# Side-chain requirements of a minibinder against DNA primase

The target was a portion of the DNA primase of Gammaproteobacteria, the enzyme that makes RNA primers for DNA replication.

Target sequence: MAGRIPRVFINDLLARTDIVDLIDARVKLKKQGKNFHACCPFHNEKTPSFTVNGEKQFYHCFGCGAHGNAIDFLMNYDKLEFVETVEELAAMHNLEVPFKQAAAPARSSAIRGKRFIS

Starting minibinder, 94 residues: MNLSREEKIKILEKELKEFEKLSKEYEELAKKYPGLPNAEARKMGYEMILEEIEDFKESPEIDNDEEFAEFIAMKKILKKAMKKVIKEAKKLVQ

A model of the two together, with the target as the first chain:
Amino acid sequence: MAGRIPRVFINDLLARTDIVDLIDARVKLKKQGKNFHACCPFHNEKTPSFTVNGEKQFYHCFGCGAHGNAIDFLMNYDKLEFVETVEELAAMHNLEVPFKQAAAPARSSAIRGKRFIS
Amino acid sequence: MNLSREEKIKILEKELKEFEKLSKEYEELAKKYPGLPNAEARKMGYEMILEEIEDFKESPEIDNDEEFAEFIAMKKILKKAMKKVIKEAKKLVQ
């Protein structure tokens, strides 16, 4: 499923998305130096080991190792599948996902036996 | 705290050296034991902090005593987390 979306489209969505704004809307961040910090939303902790970098557009938790880009964050935080996440990001930017044409799909046994013979 | 800019830079250089030591220690463990989880992502995370310290040394925020103190306090928190990760990684490879 993920291989059906052009990589250039995914990269374009990431370039249009500011991970800092995306995460800050869900997990309040505090800027210190060039990074942003918070308690991690992916494991239970009282110390702020969750770090977001705006230049790299990447998050990393020093405690549990949770990490990724804006798509990874939404998948893990909103509990979405990859294609769902790409569709939501595309909608935020008023874009439609341009799915590639796949190689011939695997046939179901019902379709294969009846439709191709008639 | 009435630290000069030069004294603050010295403190940041010490923090940088400590983070570099921890980063190298983790990297050696990851080379020795390729099954360590999140090794590449942790290396990227450590690099973010090293770059942050270098940039902070040249930023106007260093001249603000409150900003400097908060920056150092955060780096101590992250350093403690890195030490805990290294300790746990050593147990995983025992």
């Amino acid at each position: 499923m993920a291989g059906r979306i052009p990589r250039v489209f995914i990269n374009d969505l990431l370039a249009r998305t500011d991970i800092v704004d995306l995460i800050d809307a869900r997990v309040k961040l505090k800027k210190q130096g060039k990074n942003f910090h918070a308690c991690c939303p992916f494991h239970n902790e009282k110390t702020p080991s969750f770090t977001v970098n705006g230049e790299k557009q990447f998050y990393h938790c020093f405690g549990c190792g949770a990490h990724g880009n804006a798509i990874d964050f939404l998948m893990n935080y909103d509990k979405l599948e990859f294609v769902e996440t790409v569709e939501e990001l595309a909608a935020m930017h008023n874009l439609e996902v341009p799915f590639k044409q796949a190689a011939a799909p695997a046939r179901s046994s019902a379709i294969r036996g009846k439709r191709f013979i008639s | 705290m009435n630290l000069s800019r030069e004294e603050k830079i010295k403190i940041l250089e010490k923090e940088l050296k400590e983070f570099e030591k921890l980063s190298k220690e983790y990297e050696e463990l990851a080379k020795k034991y390729p099954g360590l989880p999140n090794a590449e992502a942790r290396k990227m995370g450590y690099e973010m902090i090293l770059e942050e310290i270098e940039d902070f040394k040249e930023s106007p925020e260093i001249d603000n005593d409150e900003e400097f103190a908060e920056f150092i306090a955060m780096k101590k928190i992250l350093k403690k987390a890195m030490k805990k990760v290294i300790k746990e990684a050593k147990k995983l490879v025992q």

The site consisted of short strands and their connecting loops. It presented the target's aromatic Phe58 and Phe62, a polar stretch from Lys30 to His37, and a loop containing Pro48. The binder approached it mainly through its second and third helices.

All structures and outcomes were computed rather than measured, each effect reflecting how a predicted interface was rated. Every trial introduced one mutation into the best design so far, termed the parent sequence.

## 1. M74Q

As a variant of the starting design, M74Q was predicted to be a stronger binder. Met74, in the binder's third helix, had rested against the target's Gln32, His37 and Pro48. Glutamine stayed against Gln32 and His37 and formed hydrogen bonds to His37 and the Pro48 backbone, while the binder's Phe56 reached the target's Gly33. An amide probably suited these polar surroundings better than a thioether. The mutation was carried forward.

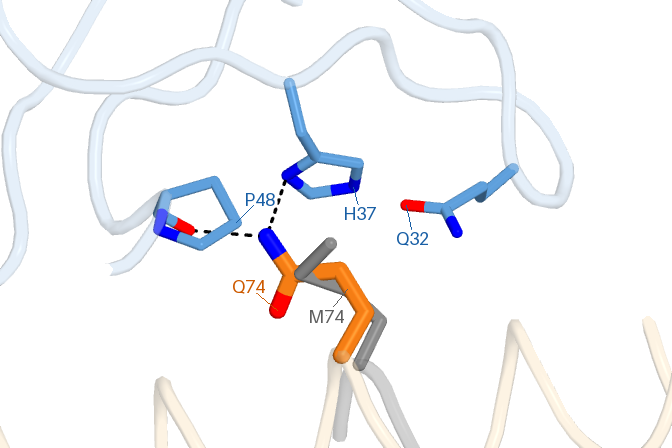
M74Q beside the target's Gln32, His37 and Pro48, with the old side chain in gray, the new one in orange and target residues in blue. These views use one predicted model apiece and draw its polar contacts as dashes; a bond that most other predictions lack is treated as absent in the text.

## 2. A41M

Relative to the parent sequence, A41M made the binder a looser one in the prediction. Ala41, in the second helix, lay against the target's His67. Methionine added contact with the target's Phe58, but the binder's Phe56 left Gly33. The longer side chain may have shifted the helix, although the contacts gave no clear explanation. Alanine was retained.

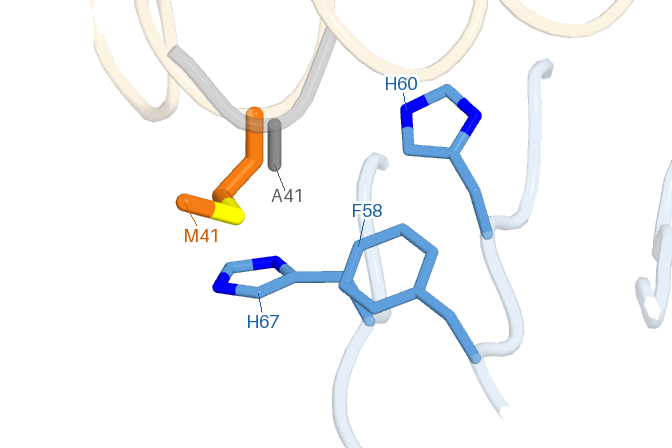
A41M with the target's Phe58, His60 and His67.

## 3. M44K

With M44K, predicted binding held steady. Methionine and lysine at this second-helix position both leaned on the target's Phe58. The hydrocarbon stem of lysine could plausibly stand in for methionine against the ring, with no evident benefit from the charge. The parent sequence was unchanged.

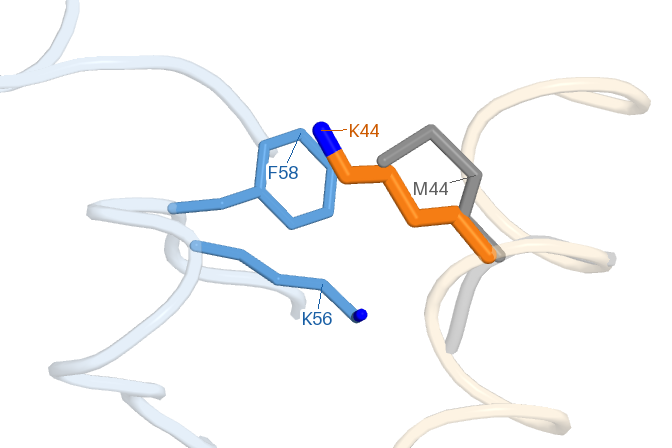
M44K with the target's Lys56 and Phe58.

## 4. I49M

The I49M variant was predicted to bind about as well as the parent sequence. Ile49, in the second helix, touched the target's Phe62, and methionine did the same. This nonpolar contact apparently accepted either a branched or a flexible side chain. Isoleucine was kept.

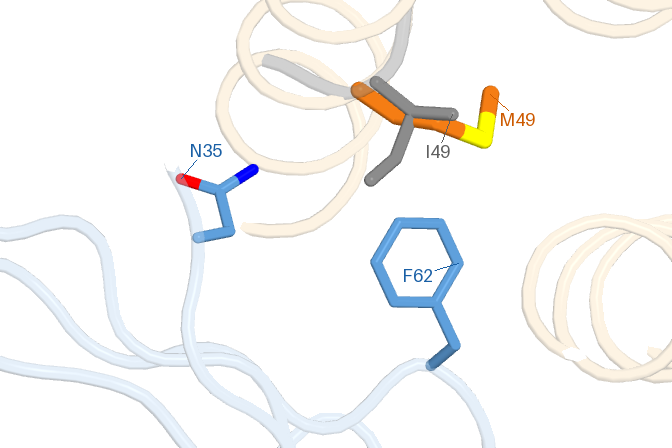
I49M with the target's Asn35 and Phe62.

## 5. E52I

E52I made the modelled binding far looser than that of the parent sequence. Glu52, in the second helix, had lain along the target's Gly33, Lys34 and Asn35, hydrogen bonding to the side chain and backbone of Asn35. The variant could not be placed reliably on the target, so its contacts were unknown. Since the isoleucine side chain cannot form hydrogen bonds, the loss of a polar anchor was a reasonable inference. The mutation was rejected.

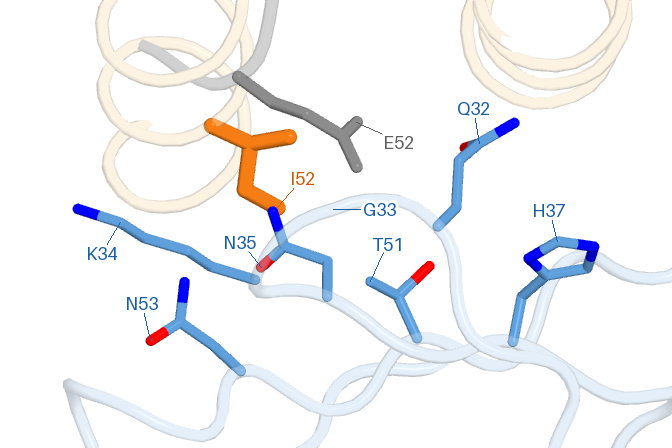
E52I with the target's Gln32, Gly33, Lys34, Asn35, His37, Thr51 and Asn53.

## 6. L78N

With L78N, predicted binding weakened. Leu78, in the third helix, had fitted against the target's Ser49 and Phe62, whereas asparagine only grazed His37, Thr51 and Phe62. The binder's Gln74 also lost its hydrogen bond to His37. A smaller, polar side chain probably filled the space beside the aromatic ring poorly, and leucine was retained.

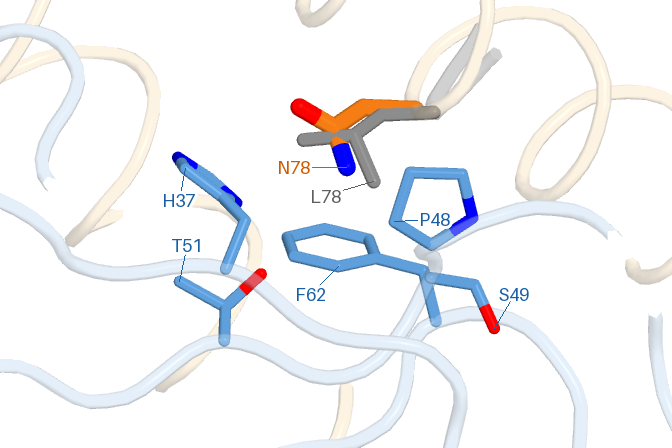
L78N with the target's His37, Pro48, Ser49, Thr51 and Phe62.

## 7. G45Q

As a variant of the parent sequence, G45Q was predicted to be a much weaker binder. Gly45, in the second helix, had only brushed the target's His60 and Phe62. Glutamine pressed against both and hydrogen bonded to the Cys61 backbone, and the binder's Met44 and Met48 also reached His60. However, the binder's Tyr46, Met48 and Glu52 lost contact with the target's Phe62, Asn53 and Lys34, respectively. The added side chain appeared to displace a closely seated helix, and glycine was kept.

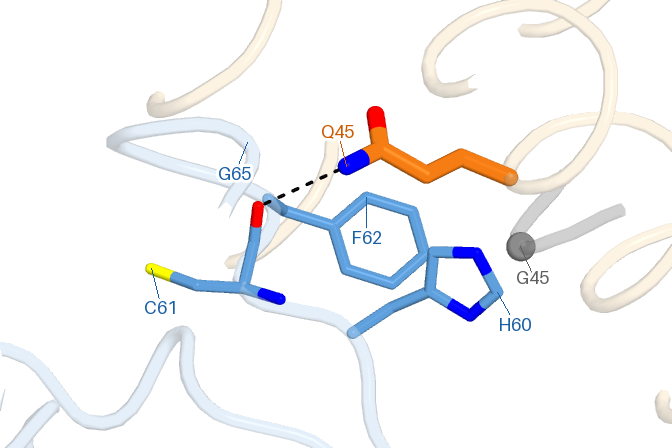
G45Q with the target's His60, Cys61, Phe62 and Gly65.

## 8. M82A

M82A tightened predicted binding relative to the parent sequence. Met82, in the third helix, had rested on the target's Phe62, which alanine touched only lightly. Elsewhere, the backbone of the binder's Met48 gained a hydrogen bond to the target's Asn35. Removing bulk may have relieved crowding around Phe62 and let the helices settle. This variant became the parent sequence.

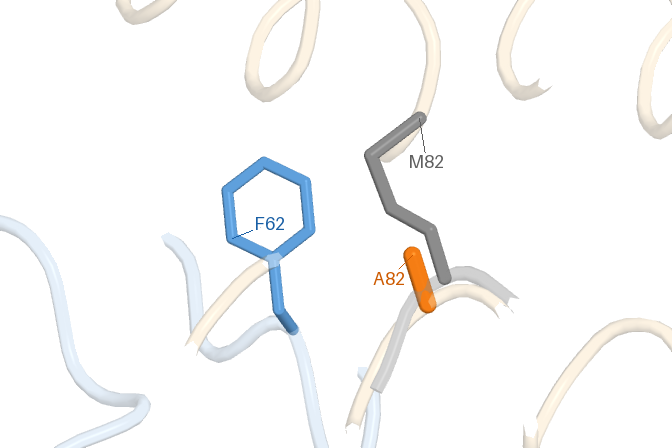
M82A with the target's Phe62.

## 9. Y46F

With Y46F, predicted binding improved. Both aromatic residues at this second-helix position contacted the target's Phe62. After the mutation, the binder's Arg42 lay against the target's His60 and hydrogen bonded to it and to the Cys61 backbone. In exchange, the binder's Ile49 left Phe62, Glu52 lost its bond to the Asn35 backbone, and Gln74 lost its bond to His37. Removing the hydroxyl perhaps allowed a better fit around Phe62, though the mixed changes left the cause uncertain. The mutation was carried forward.

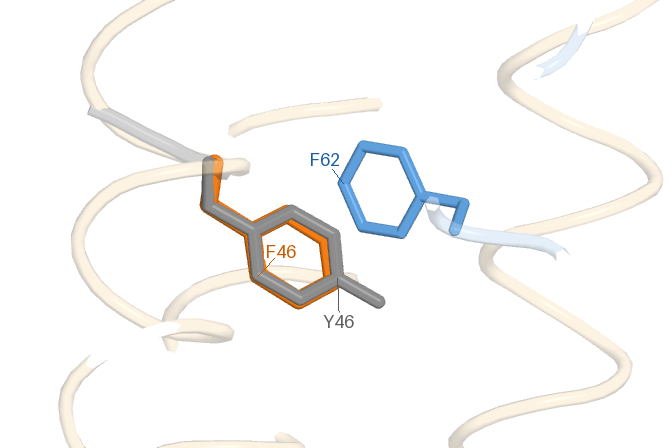
Y46F with the target's Phe62.

## 10. K75D

The K75D variant was predicted to be about as effective a binder as the parent sequence. Lys75, in the third helix, only skimmed the target's His37, and aspartate made no lasting contact. The binder's Glu52 gained a hydrogen bond to the target's Gln32, and its Asp55 a salt bridge to Lys34, while other contacts with Gln32, Gly33 and Lys34 lapsed. Tolerance of a charge reversal suggested a peripheral position. Lysine was kept.

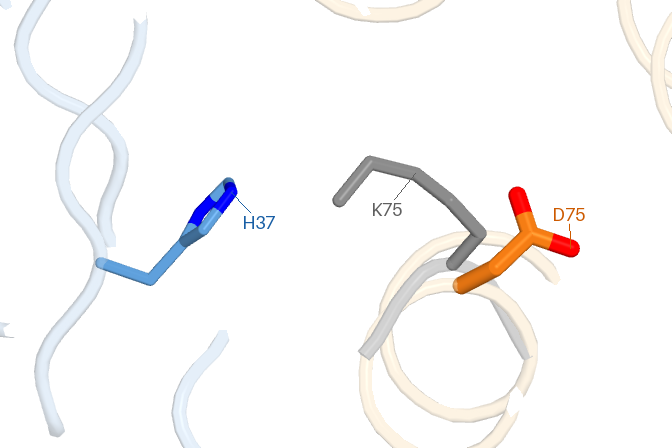
K75D with the target's His37.

## 11. K75H

K75H left the modelled binding neither tighter nor looser than that of the parent sequence. Like lysine, histidine made only glancing contact with the target's His37. The binder's Glu52 and Phe56 moved off the target's Lys34 and Gly33 without evident cost. Position 75 again seemed to contribute little, and the mutation was not adopted.

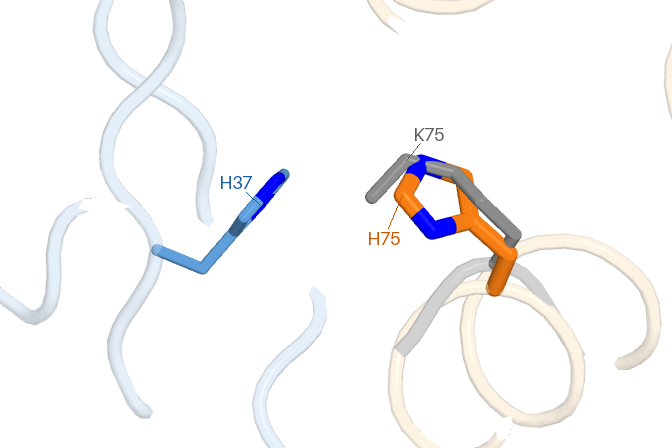
K75H with the target's His37.

## 12. G45L

With G45L, predicted binding weakened greatly. Where glycine had left room, leucine pushed against the target's Thr51, His60 and Phe62. The binder's Arg42 lost its hydrogen bonds to His60 and the Cys61 backbone, and its Glu47 lost a salt bridge to the target's Lys56. New contacts from the binder's Ile49, Glu52 and Asp55 did not compensate. Because polar glutamine and nonpolar leucine both fared badly, size was the likely obstacle. Glycine remained.

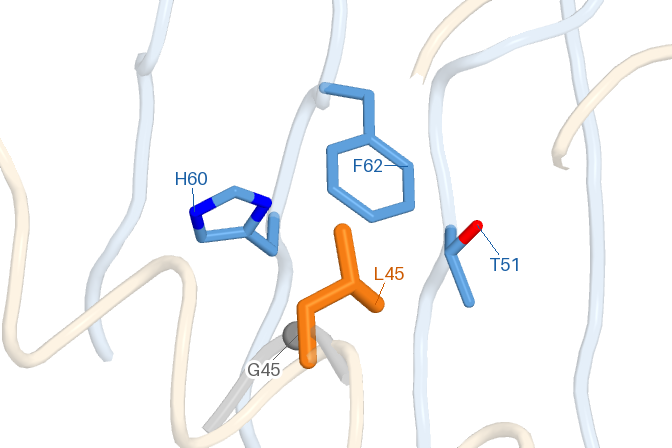
G45L with the target's Thr51, His60 and Phe62.

## 13. E70Y

As a variant of the parent sequence, E70Y was predicted to be a weaker binder. Glu70, in the third helix, formed a salt bridge with the target's Lys30 and a hydrogen bond from its own backbone to Gln32. Tyrosine lay against both residues but made neither bond. The binder's Gln74 regained its bond to His37, while Glu52 and Phe56 left the target's Lys34 and Gly33. A bulky ring was probably a poor replacement for polar bonding here, and glutamate was retained.

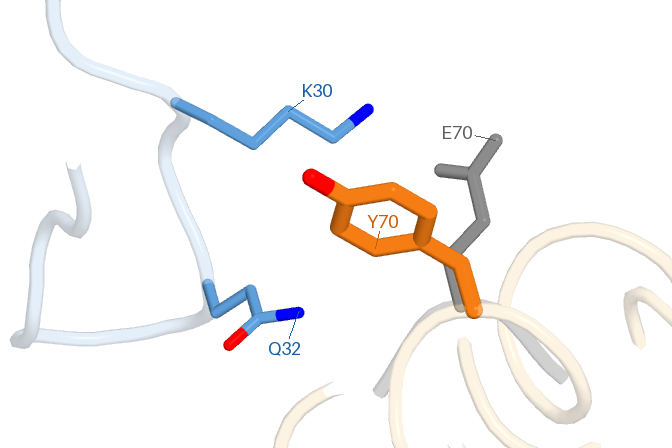
E70Y with the target's Lys30 and Gln32.

## 14. F56D

Relative to the parent sequence, F56D neither tightened nor loosened predicted binding. The binder's Phe56, in the second helix, touched the target's Gly33, whereas aspartate found no stable partner. The binder's Glu52 left Lys34, but its Asp55, Glu61 and Lys75 formed polar interactions with the target's Lys34, Gly33 backbone and Gln32, respectively. The ring's contact was apparently dispensable or offset by these gains. Phenylalanine was kept.

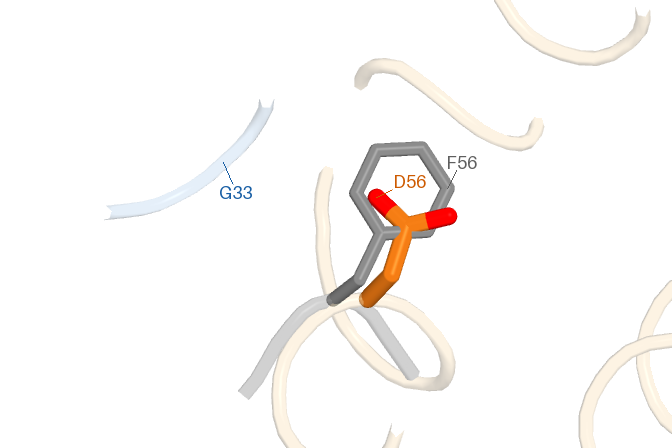
F56D with the target's Gly33.

## 15. Q74R

With Q74R, predicted binding stayed about the same. Arginine preserved glutamine's contact with the target's His37 and hydrogen bond to the Pro48 backbone. It left Gln32 and reached further, bonding to Thr51 and the Phe50 backbone. Meanwhile, the binder's Glu52 lost contact with Lys34 and its hydrogen bond to His37, and Phe56 left Gly33. Either hydrogen bond donor seemed to suit the position, and glutamine remained.

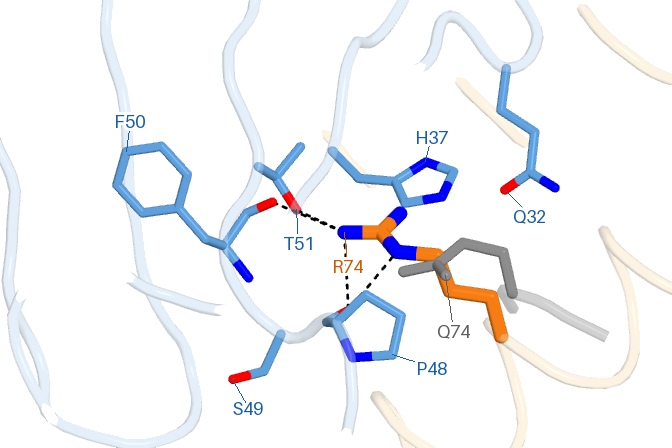
Q74R with the target's Gln32, His37, Pro48, Ser49, Phe50 and Thr51.

## 16. E70Q

The E70Q variant was predicted to bind as effectively as the parent sequence. Glutamine replaced the salt bridge to the target's Lys30 with a hydrogen bond and kept the backbone bond to Gln32. Taken with the tyrosine result, this suggested that position 70 needed a polar partner for Lys30 more than a negative charge. The mutation was not adopted.

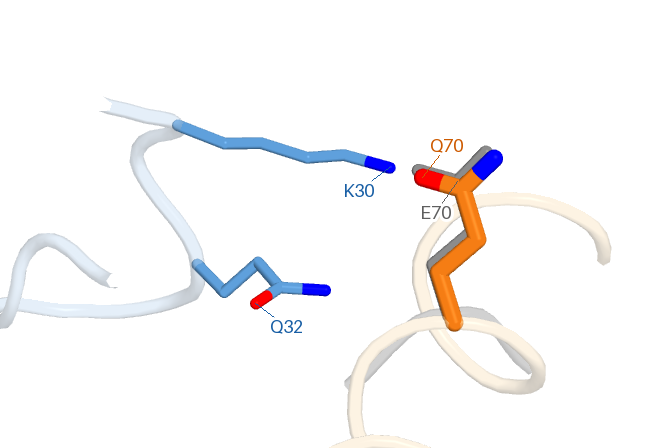
E70Q with the target's Lys30 and Gln32.

## The resulting design and the target's preferences

The best design combined M74Q, M82A and Y46F. It was predicted to bind far better than the starting design, and its interface was modelled with confidence.

Final sequence: MNLSREEKIKILEKELKEFEKLSKEYEELAKKYPGLPNAEARKMGFEMILEEIEDFKESPEIDNDEEFAEFIAQKKILKKAAKKVIKEAKKLVQ

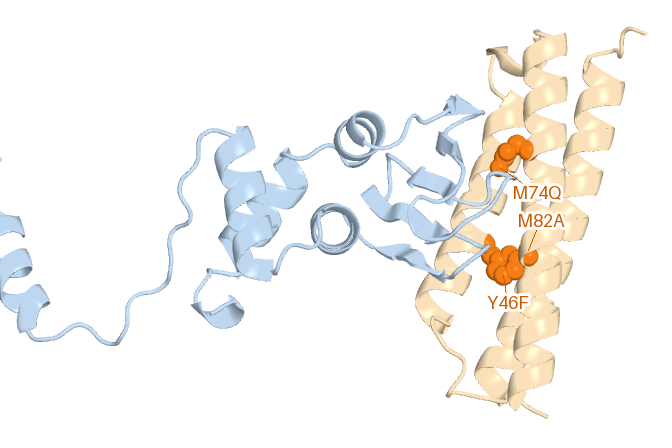
The final complex, with the target in pale blue, the binder in pale orange and side chains that differ from the start as orange spheres.

Around the target's Phe62, the predictions favored nonpolar binder residues of the appropriate size: phenylalanine at 46, leucine at 78 and alanine at 82. They also favored glycine at 45 and alanine at 41, where larger side chains added local contacts yet weakened modelled binding.

On the polar side of the site, they favored glutamate at binder position 52 for the target's Asn35, glutamate or glutamine at 70 for Lys30, and glutamine or arginine at 74 for the Pro48 backbone. The binder's Arg42, Met48, Glu47 and Glu51 also carried contacts, the glutamates pairing with the target's Lys56, but none was mutated. Positions 44, 49, 56 and 75 tolerated the substitutions tried.

The predictions argued against polar residues such as asparagine at 78, against replacing the polar anchors at 52 and 70 with isoleucine or tyrosine, respectively, and against adding bulk at 45, where the binder's helix lay close to the target's His60 and Phe62.